Our target is a bacterial Roadblock/LAMTOR2 domain-containing protein.

Target sequence: MEKIQQILKNLSQELPGYVAGAIVEGEEGLTVVEERKVPDIDVQISAAYSVESLKFQERIVSSLNSSDKPKFILSISNNYLIITQPINNSNFYLHIITNREKSSLGIIIALLSRYEQILNKAISDWVL

Starting antibody Fv, numbered sequentially along each chain: VH: EVQLVESGGGLVQPGGSLRLSCAASGFEIARYRINWVRQAPGKGLEWVSYIRGPLFFGYYADSVKGRFTISRDNAKNSLYLQMNSLRAEDTAVYYCARSNYIYRKRILYAIMEYWGQGTLVTVSS VL: DIVMTQSPLSLPVTPGEPASISCRSSQSLVYRNGITLLDWYLQKPGQSPQLLIYLASHRASGVPDRFSGSGSGTDFTLKISRVEAEDVGVYYCMQTLSPTTFGQGTRLEIK

Predicted structure:
Amino acid sequence: MEKIQQILKNLSQELPGYVAGAIVEGEEGLTVVEERKVPDIDVQISAAYSVESLKFQERIVSSLNSSDKPKFILSISNNYLIITQPINNSNFYLHIITNREKSSLGIIIALLSRYEQILNKAISDWVL
Amino acid sequence: EVQLVESGGGLVQPGGSLRLSCAASGFEIARYRINWVRQAPGKGLEWVSYIRGPLFFGYYADSVKGRFTISRDNAKNSLYLQMNSLRAEDTAVYYCARSNYIYRKRILYAIMEYWGQGTLVTVSS
Amino acid sequence: DIVMTQSPLSLPVTPGEPASISCRSSQSLVYRNGITLLDWYLQKPGQSPQLLIYLASHRASGVPDRFSGSGSGTDFTLKISRVEAEDVGVYYCMQTLSPTTFGQGTRLEIK
């Protein structure tokens, strides 16, 4: 828990336009760890809906190729870029909300790919 | 200390309504899966409903769908079960139970570890 | 729904002797990464249920090591190596794969 919390805090400091983020359990959409830079944003609710949306995306992708899996889901609103991606070989998800005007999708994708790898390793050690 | 206290049980006529409460202390109710589980007199356990963490999504056993509604009040740290169109077969002791989380083989799994003492609902003419 | 079937439904036991309770599911309870979503509960007389075994074989905190769980797929067993008077109650298996269902219960009694 503490190690995963610190990784998310580091991400919050490194990602331009970071608003809030969470590590979410994938069966019920429950937030295990969160880090908010904007305290009024309820990341737990957005994360839970986004995990549900990713489950529907899995159905779409599997209907095209039964062995295929989605990499992430991106939601674009007037003010936000919202990304939810699996942490591989687990039932956890990384969920991030960024300010649309202060962030770049390319930078977000690159940084979240690196942090997925960091989180993936940390989750294995978390059992210890 | 984690505690769950059910209340609101009583006698109600068939077709009536009743609202159960589960007051939580020692933890934030919004961060956990909380279940309602019932036990008819002299019978086994039956899962009724749960609510997911911070969301309003309730999940229900087929036997209660459309009649029961689970909800949460974060300010009061309390869980509710609104029971409408009650039937004789709804007569039971109703428990609220908090799931605790355990981690195994990279999967976070919920187990019902903390239980209240229950509240009796009797549906009778 | 996944049907959970326990046997026996009543189990009189002499103190100090072993006891064994069977639970069968109507479909496999194996989930992702080989986890088996089967838990056991004990309800002592006049008390709320208490968790005994989780994920088929792991003892909950404070549960004596005379309790053990085993099985995979659809067939599961709870064993008590030496029954004590405090073990009296009703034992339930429960699956959480989808949606949560309990077995009918096994009443353990001292003869």

All the structures and binding effects here were computed, not measured.

We began with heavy-chain Tyr101→Asn in CDR-H3, where the tyrosine lay against the target's Leu30. Predicted binding was weaker, and the model could not place the antibody reliably. A small polar amide probably covered the leucine less well, at least in these starting surroundings.

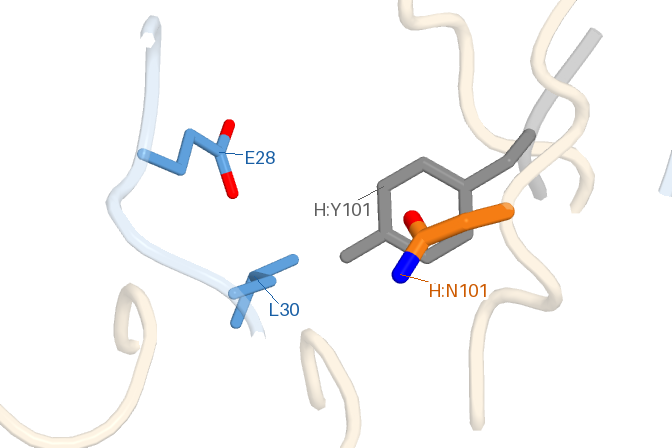
Heavy-chain Tyr101→Asn near target Glu28 and Leu30, with the old side chain gray, the new one orange and target residues blue. Each close-up shows one of several predicted models, with close polar atoms joined by dashes; a bond that most other predictions lack is treated as absent in the text.

Next came heavy-chain Arg33→Glu in CDR-H1. The arginine rested on the target's Glu28 and formed a salt bridge with it. This design ranked lower, with no dependable pose. Reversing the charge presumably turned attraction into repulsion.

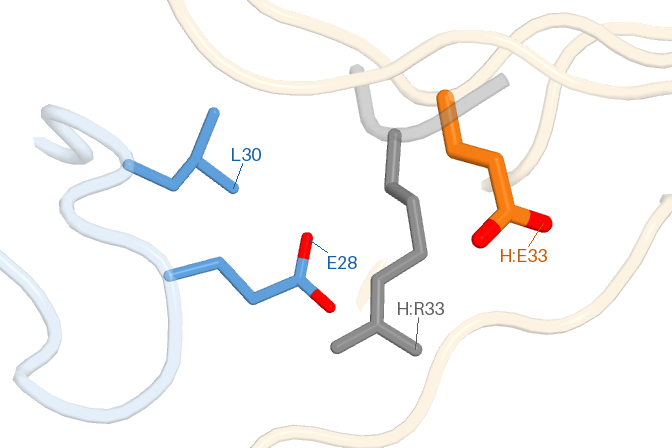
Heavy-chain Arg33→Glu with target Glu28 and Leu30.

Light-chain Tyr31→Ile altered a CDR-L1 residue that hydrogen-bonded to the target's Glu27. The substitution was predicted to weaken binding. Its pose was uncertain, but isoleucine has no hydroxyl to offer a carboxylate, which may explain the loss.

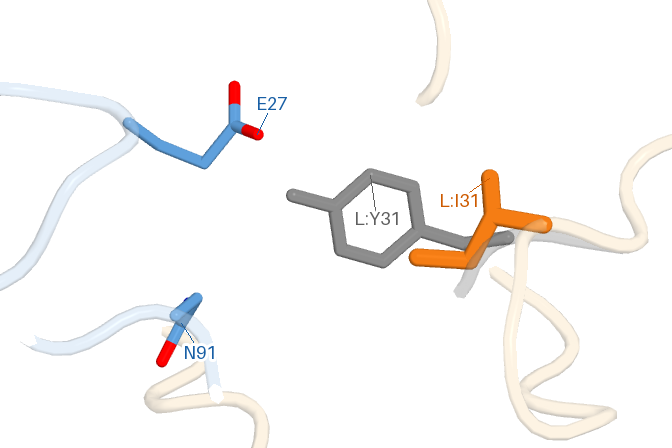
Light-chain Tyr31→Ile, overlaid on the earlier pose, with target Glu27 and Asn91.

Light-chain Tyr31→Leu replaced that same partner of Glu27 with a differently branched side chain. It ranked below the starting design and gave no reliable pose. Neither aliphatic shape seemed able to stand in for tyrosine's reach and polar tip.

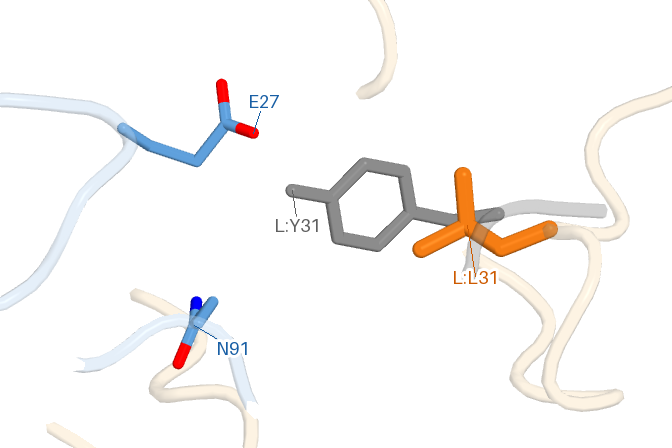
Light-chain Tyr31→Leu, overlaid on the earlier pose, with target Glu27 and Asn91.

In CDR-H2, heavy-chain Leu55→Asp came together with Tyr59→Leu. Leu55 sat on Ile45, Ala48 and Tyr49 of a target helix, while Tyr59 only grazed Glu52. Predicted binding was weaker, and the placement was uncertain. Burying a charge against that nonpolar patch would be costly, though either substitution could have contributed.

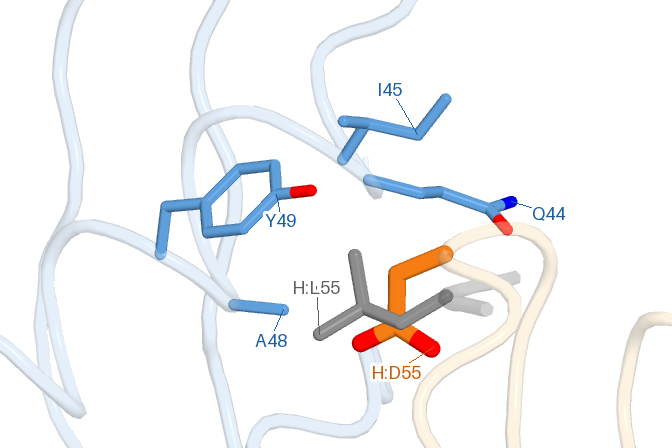
Heavy-chain Leu55→Asp, overlaid on the earlier pose, with target Gln44, Ile45, Ala48 and Tyr49.

Another design paired heavy-chain Leu55→Asn with light-chain Tyr31→Phe, changing both the leucine on that helix and the tyrosine bonded to Glu27. It ranked lower and had no trustworthy pose. Asparagine put a polar group on a greasy surface, and phenylalanine lacked the hydroxyl. Either might account for the result.

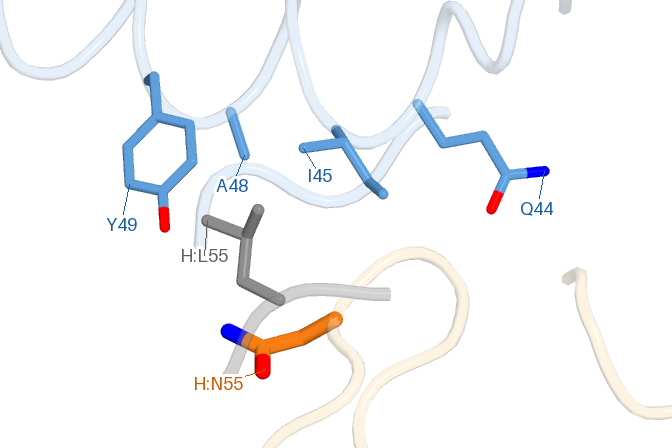
Heavy-chain Leu55→Asn with target Gln44, Ile45, Ala48 and Tyr49.

One position over in CDR-H2, we come to heavy-chain Pro54→Ile. The proline packed against the target's Ile45. This substitution was predicted to strengthen binding greatly, and it became the best design so far.

Isoleucine reached Ala48 as well as Ile45, and the pose shifted. Heavy-chain Leu108 met Leu30, and Arg106 bonded to the backbone of Ser124. Heavy-chain Arg52 lost its bond to the Glu27 backbone but also moved clear of the target's like-charged Lys55. Fuller hydrophobic cover of the helix likely helped, perhaps along with a loop freed from proline's constraint.

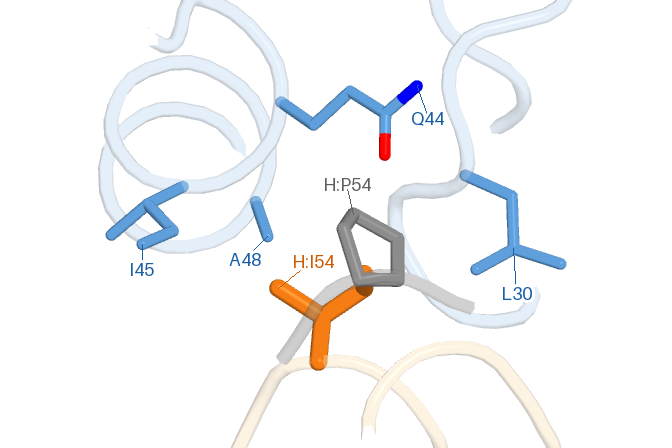
Heavy-chain Pro54→Ile with target Leu30, Gln44, Ile45 and Ala48.

With Ile54 in place, the next design combined heavy-chain Leu55→Val and, in CDR-H3, Tyr103→Phe. The leucine now touched the target's Ala48 and Tyr49, and the tyrosine lay among Glu25, Phe92 and Trp126. The pair ranked higher, and both were carried forward.

Valine held on to Tyr49 alone. Phenylalanine kept the tyrosine's neighbours and added Val32, while heavy-chain Tyr101 picked up Glu28. A ring without a hydroxyl may have settled more comfortably into this largely nonpolar pocket, but we cannot divide the credit between the substitutions.

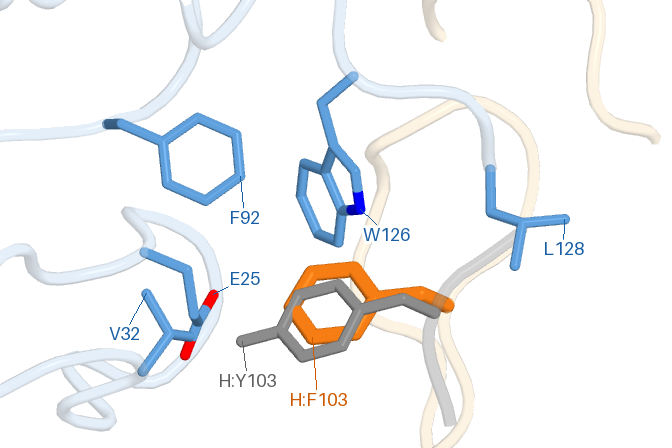
Heavy-chain Tyr103→Phe with target Glu25, Val32, Phe92, Trp126 and Leu128.

Then came heavy-chain Phe57→Tyr in CDR-H2 with light-chain Arg32→Pro in CDR-L1. The phenylalanine leaned on the target's Tyr49 and Glu52, and the arginine hydrogen-bonded to Asn91. Predicted binding was much weaker than for the best design so far.

Tyr57 kept only Glu52, and Pro32 made no lasting contact. The target's Glu27 also lost heavy-chain Ile107 and Leu108 and light-chain Tyr31. Proline may have distorted CDR-L1, although its effect was not tested separately.

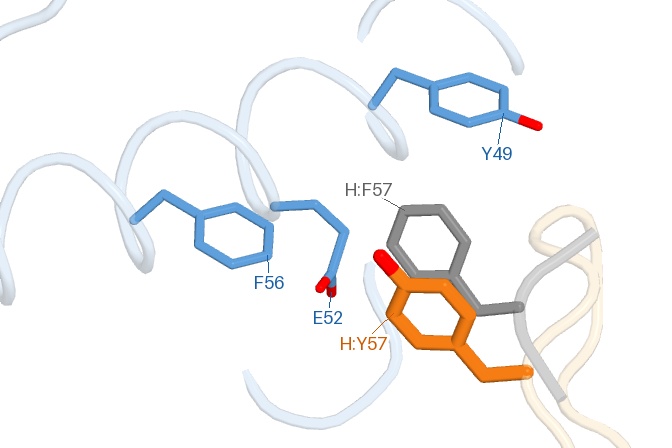
Heavy-chain Phe57→Tyr with target Tyr49, Glu52 and Phe56.

Heavy-chain Val55→Tyr put a large aromatic side chain where valine had touched the target's Tyr49. The design ranked far lower.

Yet the tyrosine packed against Gly29, Ala48, Tyr49 and Glu52, and hydrogen-bonded to Glu52 and the Ala48 backbone. The trouble seemed to lie elsewhere. The pose moved, heavy-chain Arg52 traded the Glu28 backbone for that of Glu27 and came near Lys55 again, and Phe103 left Glu25 and Val32. The bulky ring probably gained its contacts at the expense of the overall fit.

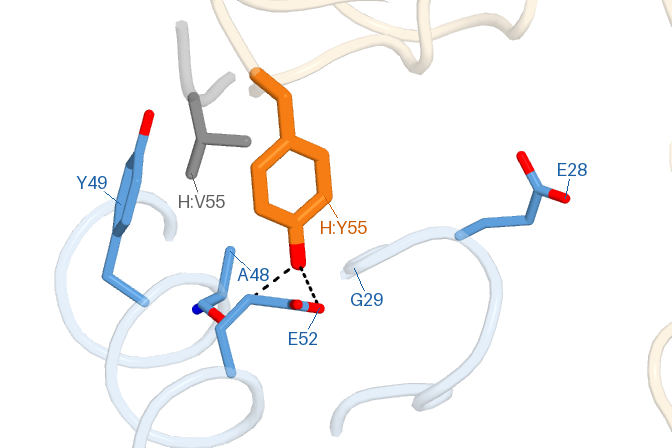
Heavy-chain Val55→Tyr with target Glu28, Gly29, Ala48, Tyr49 and Glu52.

Heavy-chain Phe57→His, on its own, replaced the ring lying on the target's Tyr49 and Glu52. It was predicted to weaken binding.

Histidine found no steady partner. Heavy-chain Arg31 gained a salt bridge to Asp42 and Val55 reached Glu52, but Glu27 again lost heavy-chain Ile107 and Leu108 and light-chain Tyr31. The lost packing may have mattered in this setting, though the contacts do not establish a cause.

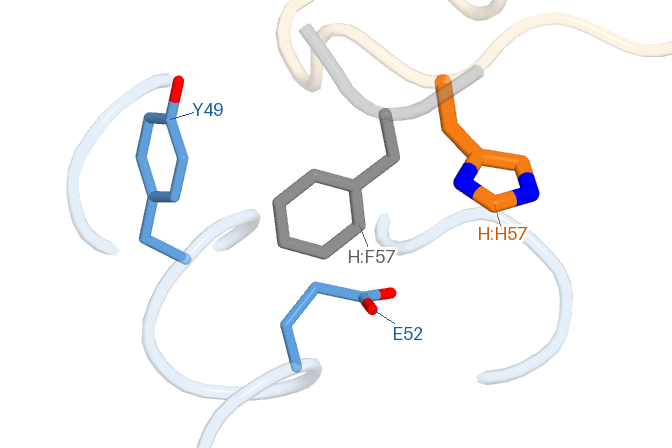
Heavy-chain Phe57→His with target Tyr49 and Glu52.

Three heavy-chain substitutions followed together: Arg52→Lys in CDR-H2, and Lys105→Phe and Leu108→Phe in CDR-H3. Arg52 packed on the target's Glu28 and Glu52, bonding to the backbone of the first and forming a salt bridge with the second. Lys105 had no stable contact, and Leu108 lay across Glu25, Glu27, Glu28 and Leu30. This design ranked below the best so far.

In a shifted pose, Lys52 kept the salt bridge but bonded to the Glu27 backbone and sat near the target's Lys55. Phe105 made a backbone hydrogen bond to Asp125. Phe108 made one to Asn91 but packed only on Glu25, and heavy-chain Ile54 slid from Ile45 to Leu30. Keeping the charge and adding rings apparently did not preserve the fit, though no one substitution can be blamed.

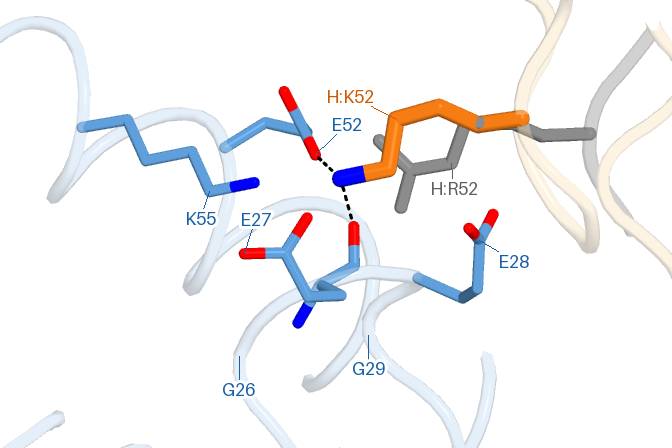
Heavy-chain Arg52→Lys with target Gly26, Glu27, Glu28, Gly29, Glu52 and Lys55.

Heavy-chain Ser99→Ile in CDR-H3 and light-chain Ile35→Val in CDR-L1 changed residues that had no consistent contact with the target. Predicted binding came out much weaker.

Ile99 now pressed on Glu28, while Val35 stayed out of contact. The pose shifted, bringing heavy-chain Arg52 near Lys55 and pulling Phe103 off Glu25 and Val32, much as with Tyr55. Extra bulk beside Glu28 may have displaced the antibody, or either substitution may have altered the support beneath the loops.

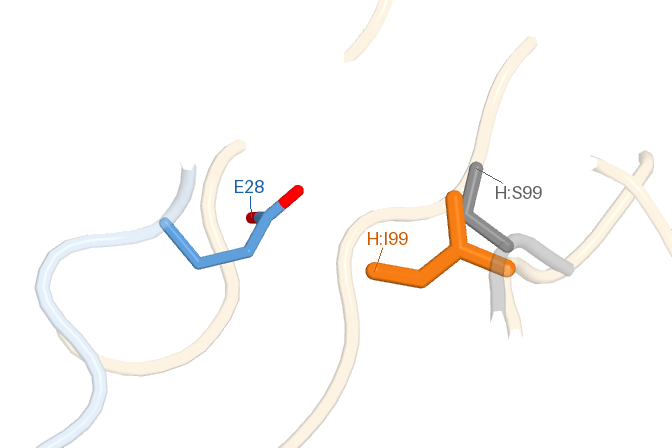
Heavy-chain Ser99→Ile with target Glu28, the earlier binder overlaid on the new pose.

Next, heavy-chain Leu108→Arg was joined with light-chain Tyr31→Ser. The leucine covered the target's Glu25, Glu27, Glu28 and Leu30, and the tyrosine both packed against Glu27 and hydrogen-bonded to it. The design ranked far lower, and no convincing pose emerged. Arginine might look attractive among glutamates, but it may have fitted poorly where leucine lay, and serine was probably too short to replace tyrosine.

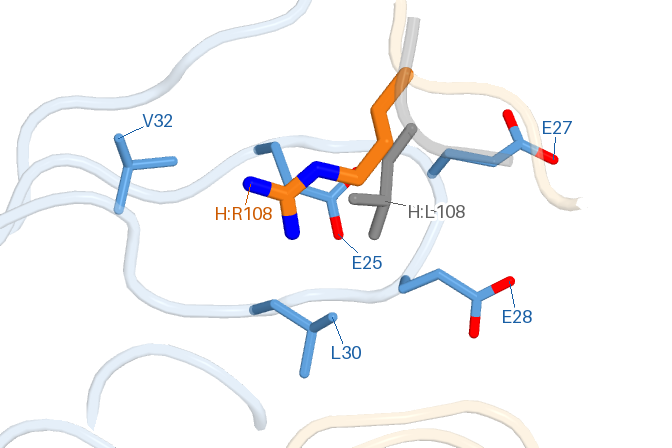
Heavy-chain Leu108→Arg with target Glu25, Glu27, Glu28, Leu30 and Val32.

Now consider heavy-chain Phe57→Lys, Tyr101→Asn and Arg106→Gly, made together. Phe57 rested on the target's Tyr49 and Glu52, and Tyr101 on Glu28 and Leu30. Arg106, in CDR-H3, touched Ser124 and bonded to the backbones of Ile123, Ser124 and Trp126. Predicted binding was stronger, and this became the best design so far.

Lys57 had no steady contact, Asn101 just brushed Leu30, and Gly106 made a backbone-to-backbone hydrogen bond with Trp126. Elsewhere on the heavy chain, Arg31 paired with Asp42, Tyr50 bonded to Glu28, and Phe103 exchanged Glu25 for Met1, while Ile107 and Leu108 left Glu27. Glycine may have let the loop resettle, and lysine may have suited the acidic surface, but neither was isolated. Notice that Tyr101→Asn had ranked lower alone in the starting design, so its effect either depended on context or was outweighed here.

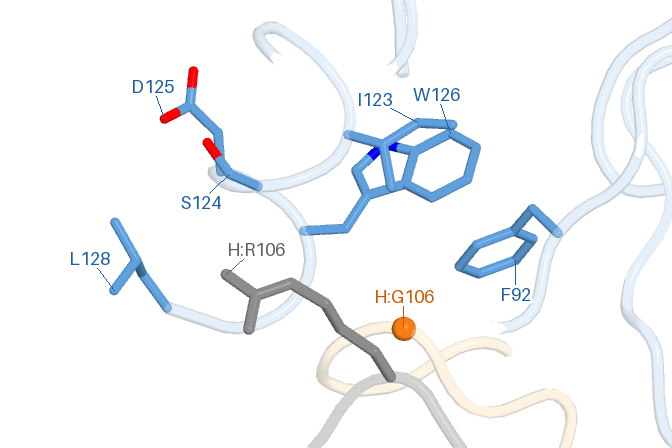
Heavy-chain Arg106→Gly with target Phe92, Ile123, Ser124, Asp125, Trp126 and Leu128.

Onto that design went heavy-chain Arg31→Thr in CDR-H1, with Phe103→Trp and Lys105→Leu in CDR-H3. Arg31 formed a salt bridge with the target's Asp42, Phe103 nestled among Met1, Val32, Phe92 and Trp126, and Lys105 lightly touched Trp126, Val127 and Leu128. The combination was predicted to weaken binding greatly, and its pose was unresolved. Threonine could not keep the salt bridge, and tryptophan may have overfilled the pocket, but the individual effects remain unknown.

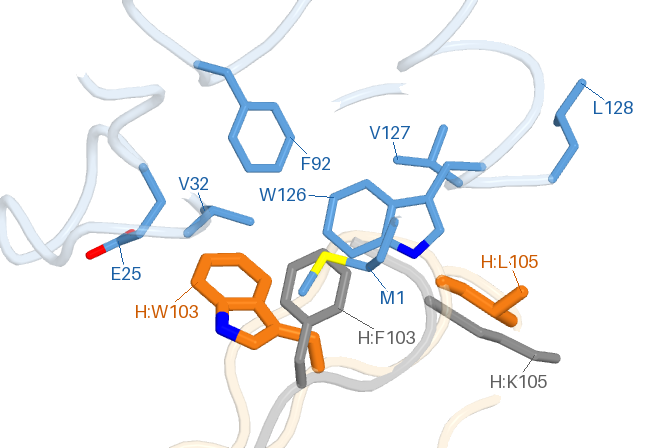
Heavy-chain Phe103→Trp and Lys105→Leu with target Met1, Glu25, Val32, Phe92, Trp126, Val127 and Leu128.

The best design overall therefore carried heavy-chain Pro54→Ile, Leu55→Val, Phe57→Lys, Tyr101→Asn, Tyr103→Phe and Arg106→Gly, with the light chain unchanged. It ranked far higher than the start, with a confidently predicted interface.

Its sequence: VH: EVQLVESGGGLVQPGGSLRLSCAASGFEIARYRINWVRQAPGKGLEWVSYIRGIVFKGYYADSVKGRFTISRDNAKNSLYLQMNSLRAEDTAVYYCARSNNIFRKGILYAIMEYWGQGTLVTVSS VL: DIVMTQSPLSLPVTPGEPASISCRSSQSLVYRNGITLLDWYLQKPGQSPQLLIYLASHRASGVPDRFSGSGSGTDFTLKISRVEAEDVGVYYCMQTLSPTTFGQGTRLEIK

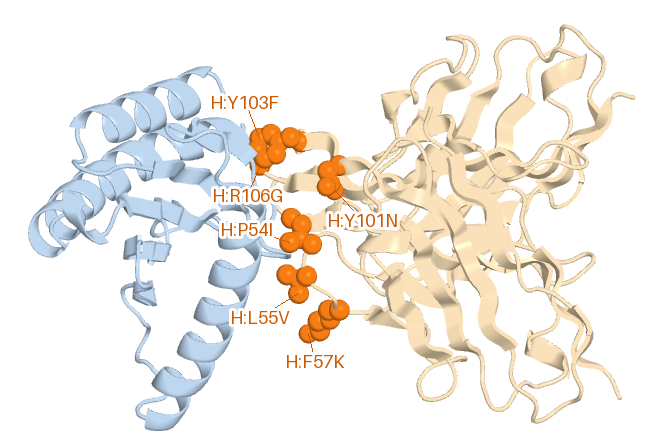
The whole final complex, with the target pale blue, the binder pale orange and side chains that differ from the start as orange spheres.

So what does this target want from a binder? The predictions favor compact hydrophobic side chains on its helix, with heavy-chain Ile54 against Gln44, Ile45 and Ala48, and Val55 against Ala48, Tyr49 and Glu52. Ile54 has the clearest support, since it was introduced alone. They also favor phenylalanine at heavy-chain 103, among Met1, Val32, Phe92 and Trp126, and leucine at 108, against Glu25, Leu30 and Val32.

Around these patches, the predictions favor positive partners for the target's acids: heavy-chain Arg31 for Asp42, Arg33 for Glu28, and Arg52 for Glu52 and the Glu28 backbone. Heavy-chain Tyr50 adds a hydrogen bond to Glu28, Gly106 bonds to the Trp126 backbone, and light-chain Asn33 rests on Val127. Light-chain Tyr31 is worth keeping, since every design that replaced it ranked lower, although its bond to Glu27 was not among the final contacts.

The predictions argue against an acid at heavy-chain 33 and a bulky ring at 55. Less certainly, they discourage polar residues at 55, added bulk at 99, 103 or 108, and poses that bring heavy-chain residue 52 close to the target's Lys55. A substitution that gained contacts of its own could still rank lower when the rest of the interface moved.